Engineer: The target is a cupin domain-containing protein from Flavobacteriales: MKVKKNPKTQLLSEGKVFKNLKMMAEANTIGPKHLSVEESVLVILKGKAVLKINDKEYALEVGETKIIPGGIEHYLEIIEDTEAIHIMPVDNKIKILIE

The starting antibody Fv, numbered sequentially along each chain, is: VH: EVQLVQSGAEVKKPGASVKVSCKASGYTFTDAYMYWVRQAPGQGLEWIGEIILKYNVINFNEKFKSRATLTVDTSTSTAYLELSSLRSEDTAVYYCAREYGDTYWGQGTLVTVSS VL: DIQMTQSPSSLSASVGDRVTITCKASQNNTLGVAWFQQKPGKAPKGLIRSMSSLQSGVPSRFSGSGSGTDFTLTISSLQPEDFATYYCQQFNYYQDTFGQGTKVEIK

Predicted starting complex, target first:
């Protein structure tokens, strides 16, 4: 039913401790499964998405924030066209699973 | 000061296995992640795999996945790469690298595979 | 599988020259790429941790830039100790990939 599609991302700013990425994703898509080495913060600016971690789901709507734990694989299901800010430590790494 | 000291050079026959060690000092061993890279004579760098120590997550280059094993011994702050079923094209200098912010490299271990 | 293509494969330059090395990824690399320097017989040395973040102790004449799939290492004024081979590395996916290297030689 939903199409797998990588969200578009863009580095917005980078400081000594944190960096900020803009994320944009189309409605009715599923982002790739991935993990982050460090924990991070996702802030929803527009739209609606569902965060999938293990067997649990977390609805994400405008103005909501979510702590993304480090070292745990997760993915997003995009319900409505979504724009978000992803805040992370400057030296964080994200490992995206291809396939 | 961060230091990565690798085990000495090895000469192996085709079909054998080799285990290269990488002893770390100068940082909290479990706070960083380590990866392994090799360089055949006259060639570029080839990533083998990594271990994210904080979460014990291991990822491999598919080329090596069936033959490579990454392990750690936290009591000695030592990481290990084991590569089995060696072939002559596995002749290379093998490096460990530690990354947590800055990247630091071991001195390299030459592994020679010949008849 | 993410391919990293460096250009040029080699270049000749004089001390004081501005040197630019590019690295093109087959897919988007949002967190940027790392850059390494390697001299013959030596282990690689980190230069750029990500996109534009200089590693500790690296001279300010080195800089990284780029976004998406196109990344650049710049040496603003080449010094005698900068003659080496340079590699980019992507780290945004399940498997890391190095570029094939760019050899910087004295003219």
């Amino acid at each position: 039913m939903k199409v797998k599609k990588n969200p578009k991302t863009q580095l917005l700013s980078e400081g000594k401790v944190f960096k900020n990425l803009k994320m944009m994703a189309e409605a009715n898509t599923i982002g790739p499964k991935h993990l982050s080495v460090e924990e991070s913060v996702l802030v929803i600016l527009k739209g609606k998405a569902v965060l999938k971690i293990n067997d649990k789901e977390y609805a994400l709507e405008v103005g909501e924030t979510k702590i993304i734990p480090g070292g745990i694989e997760h993915y997003l299901e995009i319900i409505e066209d979504t724009e978000a800010i992803h805040i992370m430590p400057v030296d964080n790494k994200i490992k995206i699973l291809i396939e | 000061e961060v230091q990565l000291v690798q085990s000495g050079a090895e000469v192996k026959k085709p079909g054998a296995s080799v285990k290269v060690s990488c002893k770390a000092s100068g940082y909290t061993f479990t706070d960083a992640y380590m990866y392994w890279v090799r360089q055949a004579p006259g060639q570029g760098l080839e990533w083998i795999g990594e271990i994210i120590l904080k979460y014990n997550v291991i990822n491999f280059n598919e080329k090596f996945k069936s033959r490579a094993t990454l392990t750690v011994d936290t009591s000695t702050s030592t990481a290990y790469l084991e590569l089995s079923s060696l072939r002559s094209e596995d002749t290379a200098v093998y490096y460990c690298a530690r990354e947590y912010g800055d990247t630091y490299w071991g001195q390299g271990t030459l592994v020679t595979v010949s008849s | 599988d993410i391919q990293m293509t460096q250009s040029p494969s080699s270049l000749s330059a004089s001390v004081g020259d501005r040197v630019t090395i590019t690295c093109k990824a087959s897919q988007n690399n949002t967190l940027g790429v790392a850059w390494f320097q390697q001299k013959p017989g030596k282990a690689p040395k980190g230069l750029i941790r990500s996109m534009s973040s200089l590693q500790s102790g690296v001279p300010s004449r080195f800089s990284g830039s780029g976004s998406g799939t196109d990344f650049t290492l710049t040496i603003s004024s080449l010094q005698p100790e900068d003659f080496a081979t340079y590699y980019c590395q992507q780290f945004n996916y399940y498997q890391d990939t190095f570029g094939q290297g760019t050899k910087v030689e004295i003219k």

Analyst: Everything said here about structure and binding is computed, not measured.

Engineer: Does VH G101T + VL S50I bind more tightly or more loosely than the starting sequence?

Analyst: Far more loosely, by prediction. VH Gly101 and VL Ser50 only graze target Asp91 and Val90, and the variant cannot be placed reliably. Branched side chains may crowd these spots.

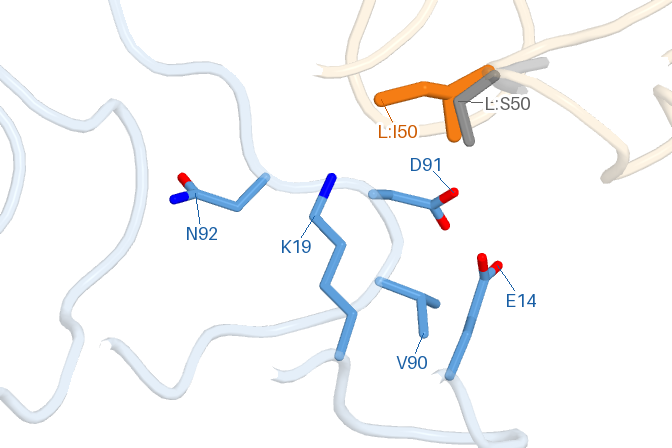
VL S50I near target Val90 and Asp91, with the old side chain gray, the new one orange and target residues blue. These views use one predicted model apiece and draw its polar contacts as dashes; the text counts only contacts that most of the models share.

Engineer: Does VH Y33F + VL D96G strengthen the hold on the target?

Analyst: No, predicted binding gets much weaker, with no dependable pose. The substitutions remove the VH Tyr33 hydroxyl, a hydrogen-bond partner for target Lys93, and the VL Asp96 salt bridge to target Lys95. Those lysines probably need polar partners.

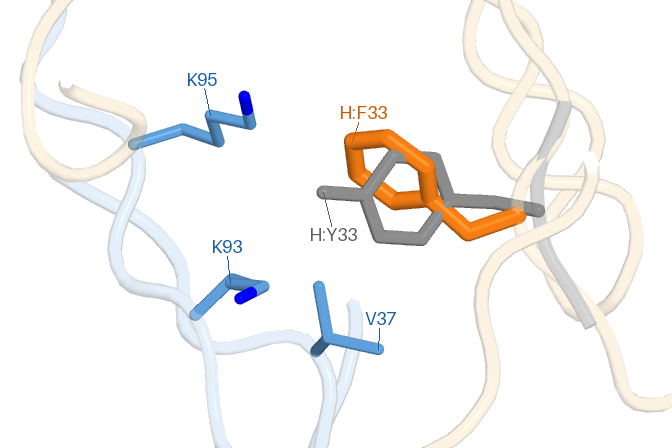
VH Y33F with target Val37, Lys93 and Lys95.

Engineer: Does VH V57N + VL Y94L bind more tightly than the parent sequence?

Analyst: No, modelled binding is weaker. VH position 57 stays marginal. VL Leu94 keeps the tyrosine's contact with target Leu97, but loses its packing and backbone hydrogen bond with target Ile96.

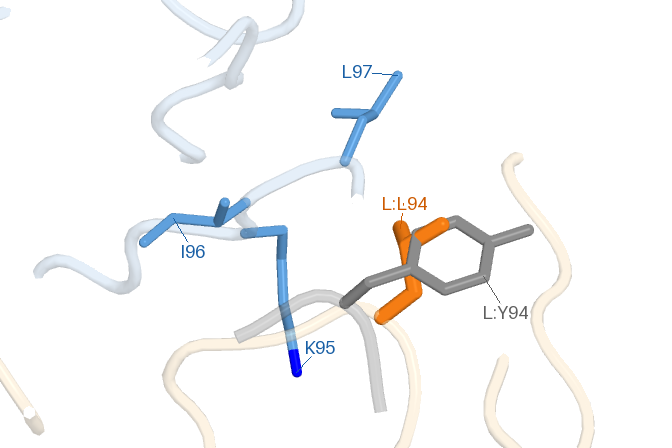
VL Y94L with target Lys95, Ile96 and Leu97.

Engineer: Is VH Y33D + VH E99Q tighter or looser?

Analyst: Tighter, by prediction, so it becomes the parent sequence. The salt bridge to target Lys93 moves from VH position 99 in CDR-H3 to Asp33 in CDR-H1, while VH Gln99 hydrogen-bonds to that lysine. VH Glu50 now pairs with it too. This arrangement may suit the lysine better.

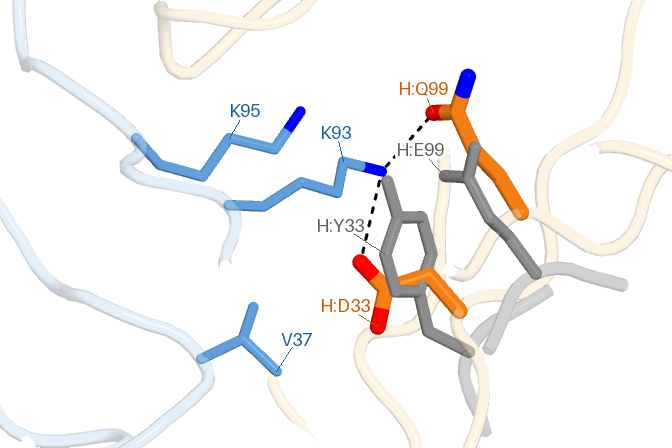
VH Y33D + VH E99Q with target Lys93 and Lys95.

Engineer: Does VH Y55W + VL F91W strengthen binding?

Analyst: No, predicted binding stays roughly where it is. VH Trp55 keeps the tyrosine's contacts around target Val37 and adds target Leu35 and Gly70. VL Trp91 still lies against target Lys93 and adds a hydrogen bond to target Asn92's backbone. The larger rings fit without evident benefit.

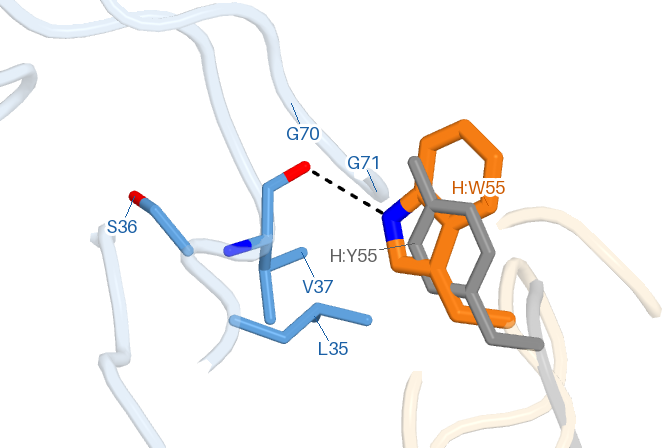
VH Y55W with target Leu35, Val37 and Gly71, the old binder overlaid on the new pose.

Engineer: Does VL R49Y + VL Y93A bind more tightly?

Analyst: No, it is expected to be weaker. Framework VL Arg49 gives up its salt bridge to target Asp91 for a tyrosine that just brushes target Val90. VL Ala93 still touches target Ile96 and gains a backbone hydrogen bond there, so the lost charge pair is the likelier cause.

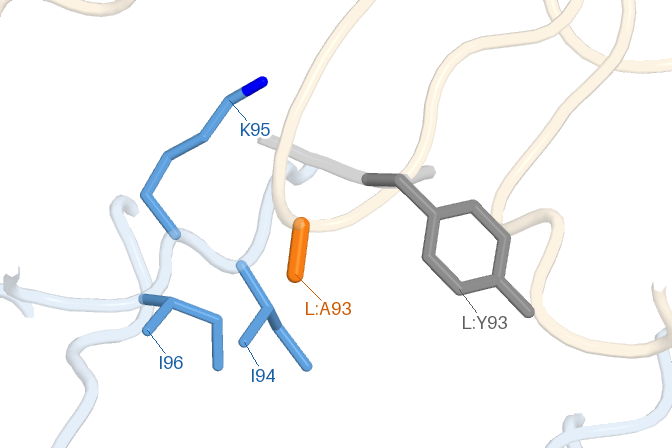
VL Y93A with target Ile94, Lys95 and Ile96, the old binder overlaid on the new pose.

Engineer: Which way does VH E50Y + VH Y55R move binding?

Analyst: Toward tighter predicted binding, and both substitutions carry forward. In CDR-H2, Tyr50 trades salt bridges with target Lys93 and Lys95 for packing against the latter. VH Arg55 keeps the hydrogen bond to target Val37's backbone and reaches target Leu35. A lysine's long hydrocarbon stem can suit an aromatic neighbour, which may help here.

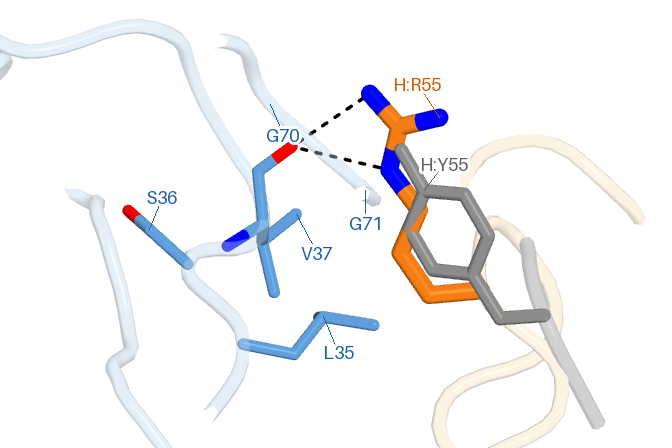
VH Y55R with target Leu35, Val37 and Gly71, the old binder overlaid on the new pose.

Engineer: Does VL N92L + VL Y94L improve the hold?

Analyst: No, predicted binding drops sharply and the pose becomes uncertain. In the parent sequence's CDR-L3, Asn92 uses its backbone to hydrogen-bond with target Lys95, and Tyr94 rests against target Ile96 and Ile98. The paired leucines may disturb this loop.

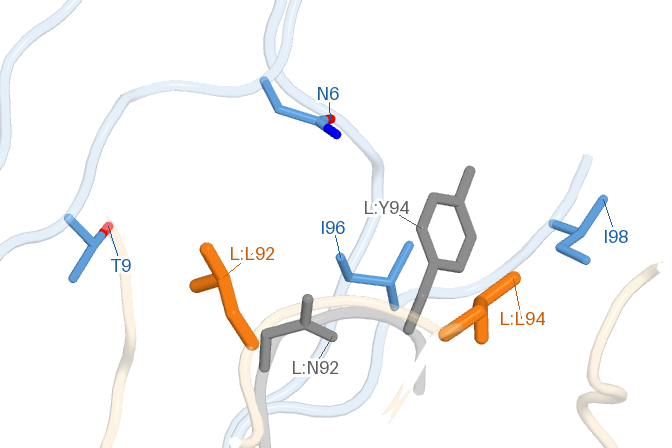
VL N92L + VL Y94L with target Thr9, Ile96 and Ile98.

Engineer: Does VH N59D + VL M51Q bind more tightly?

Analyst: No, it is predicted to be far weaker. VH Asp59 loses the asparagine's faint contact with target Lys95 and Ile96. VL Gln51 keeps target Leu11 but loses methionine's packing and backbone hydrogen bond with target Glu14. A polar amide may sit poorly there.

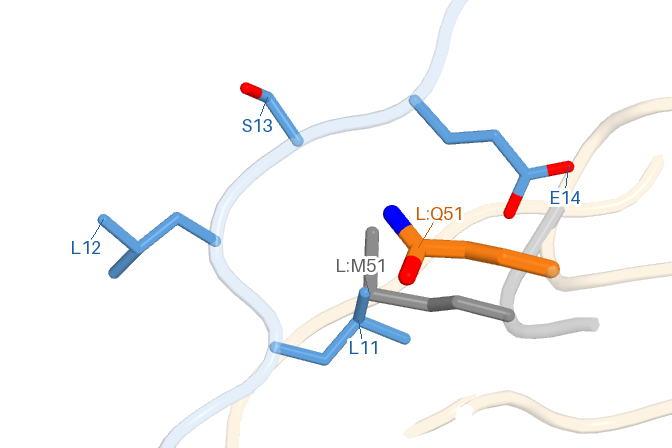
VL M51Q with target Leu11, Ser13 and Glu14.

Engineer: Is VL T30R + VL L31E tighter or looser?

Analyst: Neither; it is predicted to bind about as well. In CDR-L1, Arg30 adds packing against target Pro7, Thr9 and Ile96, and Glu31 trades leucine's contact with target Leu21 for a salt bridge to target Lys19. The pose shifts and VH lets go of target Leu35, so gains and losses may cancel.

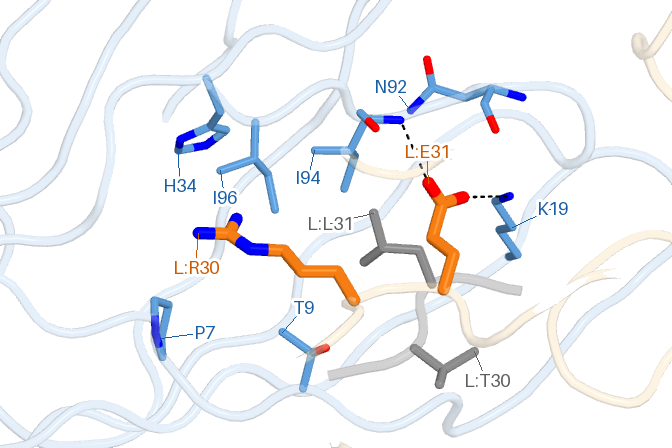
VL T30R + VL L31E with target Pro7, Thr9, Lys19 and Ile94.

Engineer: Does VH R55Y + VL Y94L strengthen binding?

Analyst: Yes, in the prediction, making this the parent sequence. Restored VH Tyr55 makes the same contacts as arginine. VL Leu94 keeps target Ile96 and releases target Ile98, while VH Val57 gains target Leu97 and VH Asn59 hydrogen-bonds to target Ile96's backbone. The smaller leucine may let VH approach, but it also appears in weaker variants, so context seems to matter.

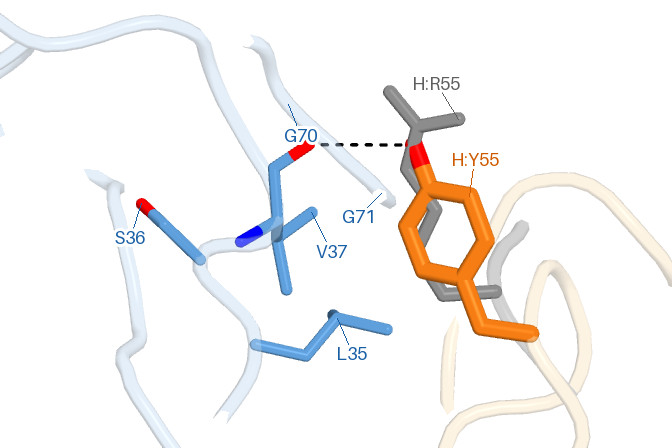
VH R55Y with target Leu35, Val37 and Gly71.

Engineer: Does VH Y50E + VL N92L bind more tightly?

Analyst: No, modelled binding is much weaker. VH Glu50 regains salt bridges to target Lys93 and Lys95, and VL Leu92 moves from asparagine's partner, target Lys95, to target Ile94 and Ile96. The pose shifts, costing VH Ile52 its packing against target Val37 and Lys95. The charge pairs apparently fail to compensate.

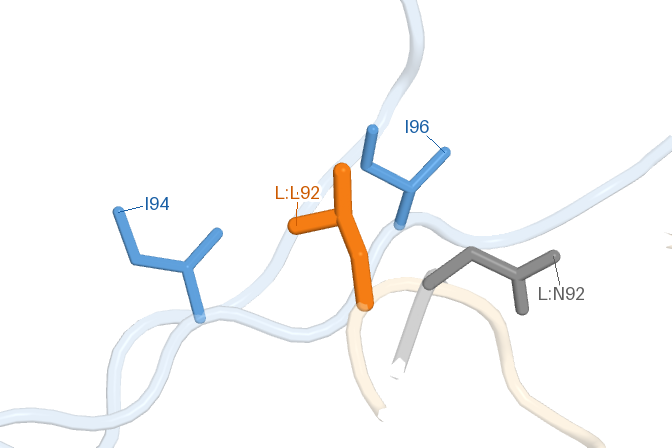
VL N92L with target Ile94 and Ile96, the old binder overlaid on the new pose.

Engineer: Is VH Q99W + VL S50Q tighter or looser?

Analyst: Far looser, by prediction. VH Trp99 keeps the backbone hydrogen bond to target Lys93 and adds packing, while VL Gln50 switches serine's hydrogen bond from target Glu14 to Lys19. The binder shifts and loses contacts with target Leu35 and Leu97, perhaps because of the added bulk.

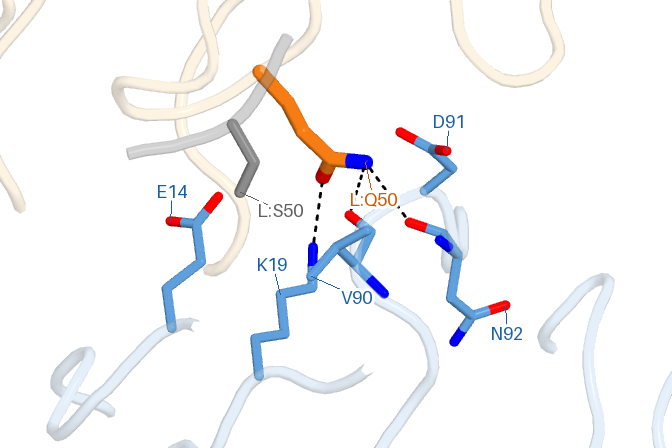
VL S50Q with target Glu14 and Lys19.

Engineer: Does VH Y100H + VL N92L strengthen binding?

Analyst: No, predicted binding weakens greatly, leaving no trustworthy pose. VH Tyr100 covers target Val37 and hydrogen-bonds to target Glu38, which the shorter histidine may not reach. Every variant with VL Leu92 fares badly, though that substitution never appears alone.

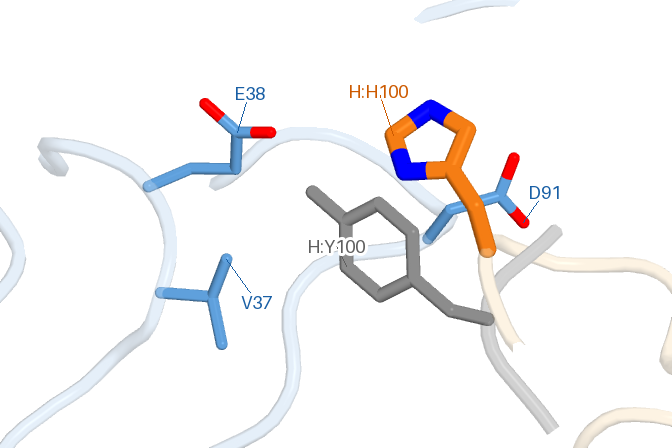
VH Y100H with target Val37, Glu38 and Asp91.

Engineer: Does VL S53R + VL F91D bind more tightly?

Analyst: No, it is expected to be far weaker. VL Arg53 replaces serine's hydrogen bonds to target Glu14 with a salt bridge, and VL Asp91 adds one to target Lys93, where phenylalanine only packs. Yet the pose shifts and CDR-H2 loses packing against target Leu35 and Leu97, which may outweigh them.

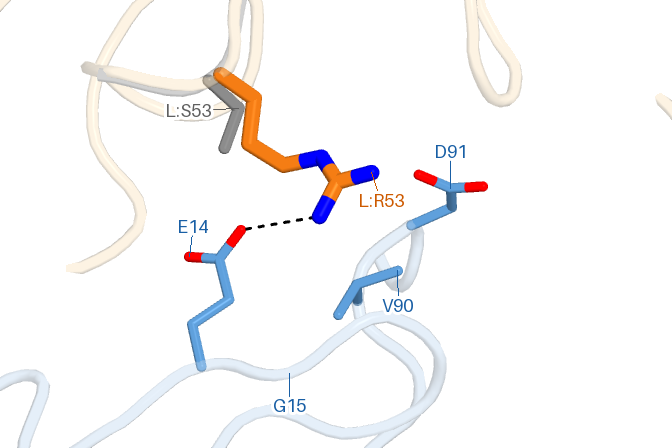
VL S53R with target Glu14 and Val90, the old binder overlaid on the new pose.

Engineer: Is VH Y100H + VL S53R tighter or looser?

Analyst: Looser, by prediction. VH His100 leaves target Val37 and Glu38 for Asp91, and VL Arg53 again pairs with target Glu14. As the binder shifts, VH Tyr55 loses its hydrogen bond to target Val37's backbone, suggesting a poorer fit along that loop.

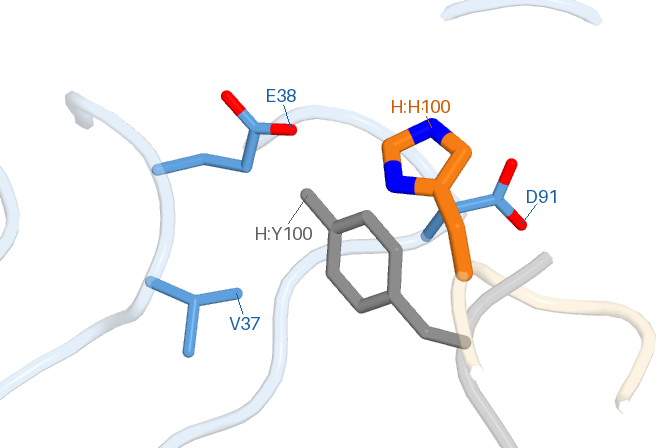
VH Y100H with target Val37, Glu38 and Asp91.

Engineer: Which design is best overall?

Analyst: The one carrying VH Y33D + VH E50Y + VH E99Q + VL Y94L, predicted to bind far better than the start, with a confidently modelled interface: VH: EVQLVQSGAEVKKPGASVKVSCKASGYTFTDADMYWVRQAPGQGLEWIGYIILKYNVINFNEKFKSRATLTVDTSTSTAYLELSSLRSEDTAVYYCARQYGDTYWGQGTLVTVSS VL: DIQMTQSPSSLSASVGDRVTITCKASQNNTLGVAWFQQKPGKAPKGLIRSMSSLQSGVPSRFSGSGSGTDFTLTISSLQPEDFATYYCQQFNYLQDTFGQGTKVEIK

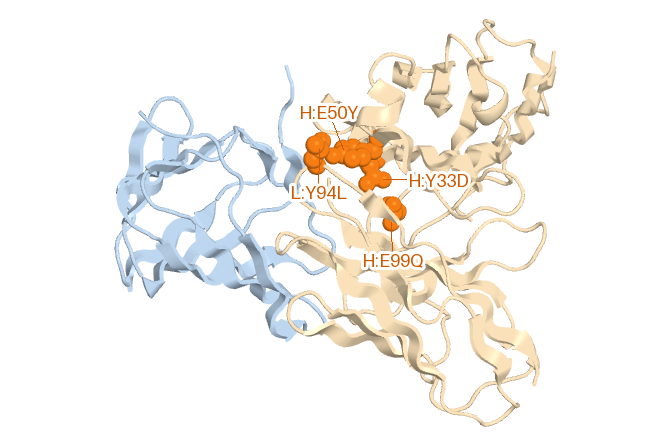
The final complex, target pale blue and binder pale orange, with side chains that differ from the start as orange spheres.

Engineer: What does this target want from a binder?

Analyst: The predictions favor mixed packing and polar contacts along target Lys93 to Ile98. VL Phe91 and VH Tyr50 lie against the lysines, VL Asp96 supplies a countercharge, and VL Tyr93, VL Leu94 and VH Val57 cover the hydrophobic residues. VH Asp33 and Gln99 are favored as a pair, although Asp33's salt bridge does not persist in the final model.

Around target Val37, they favor VH Tyr100 and a large hydrogen-bond donor at VH position 55. Target Leu11 and Glu14 appear to suit VL Met51 flanked by small serines, and target Asp91 pairs with VL Arg49.

They disfavor variants that enlarge VL Ser50 or Ser53, put leucine at VL position 92 or histidine at VH position 100, or gain salt bridges at the expense of CDR-H2 packing. Because the substitutions come in pairs, each single-position preference remains an inference.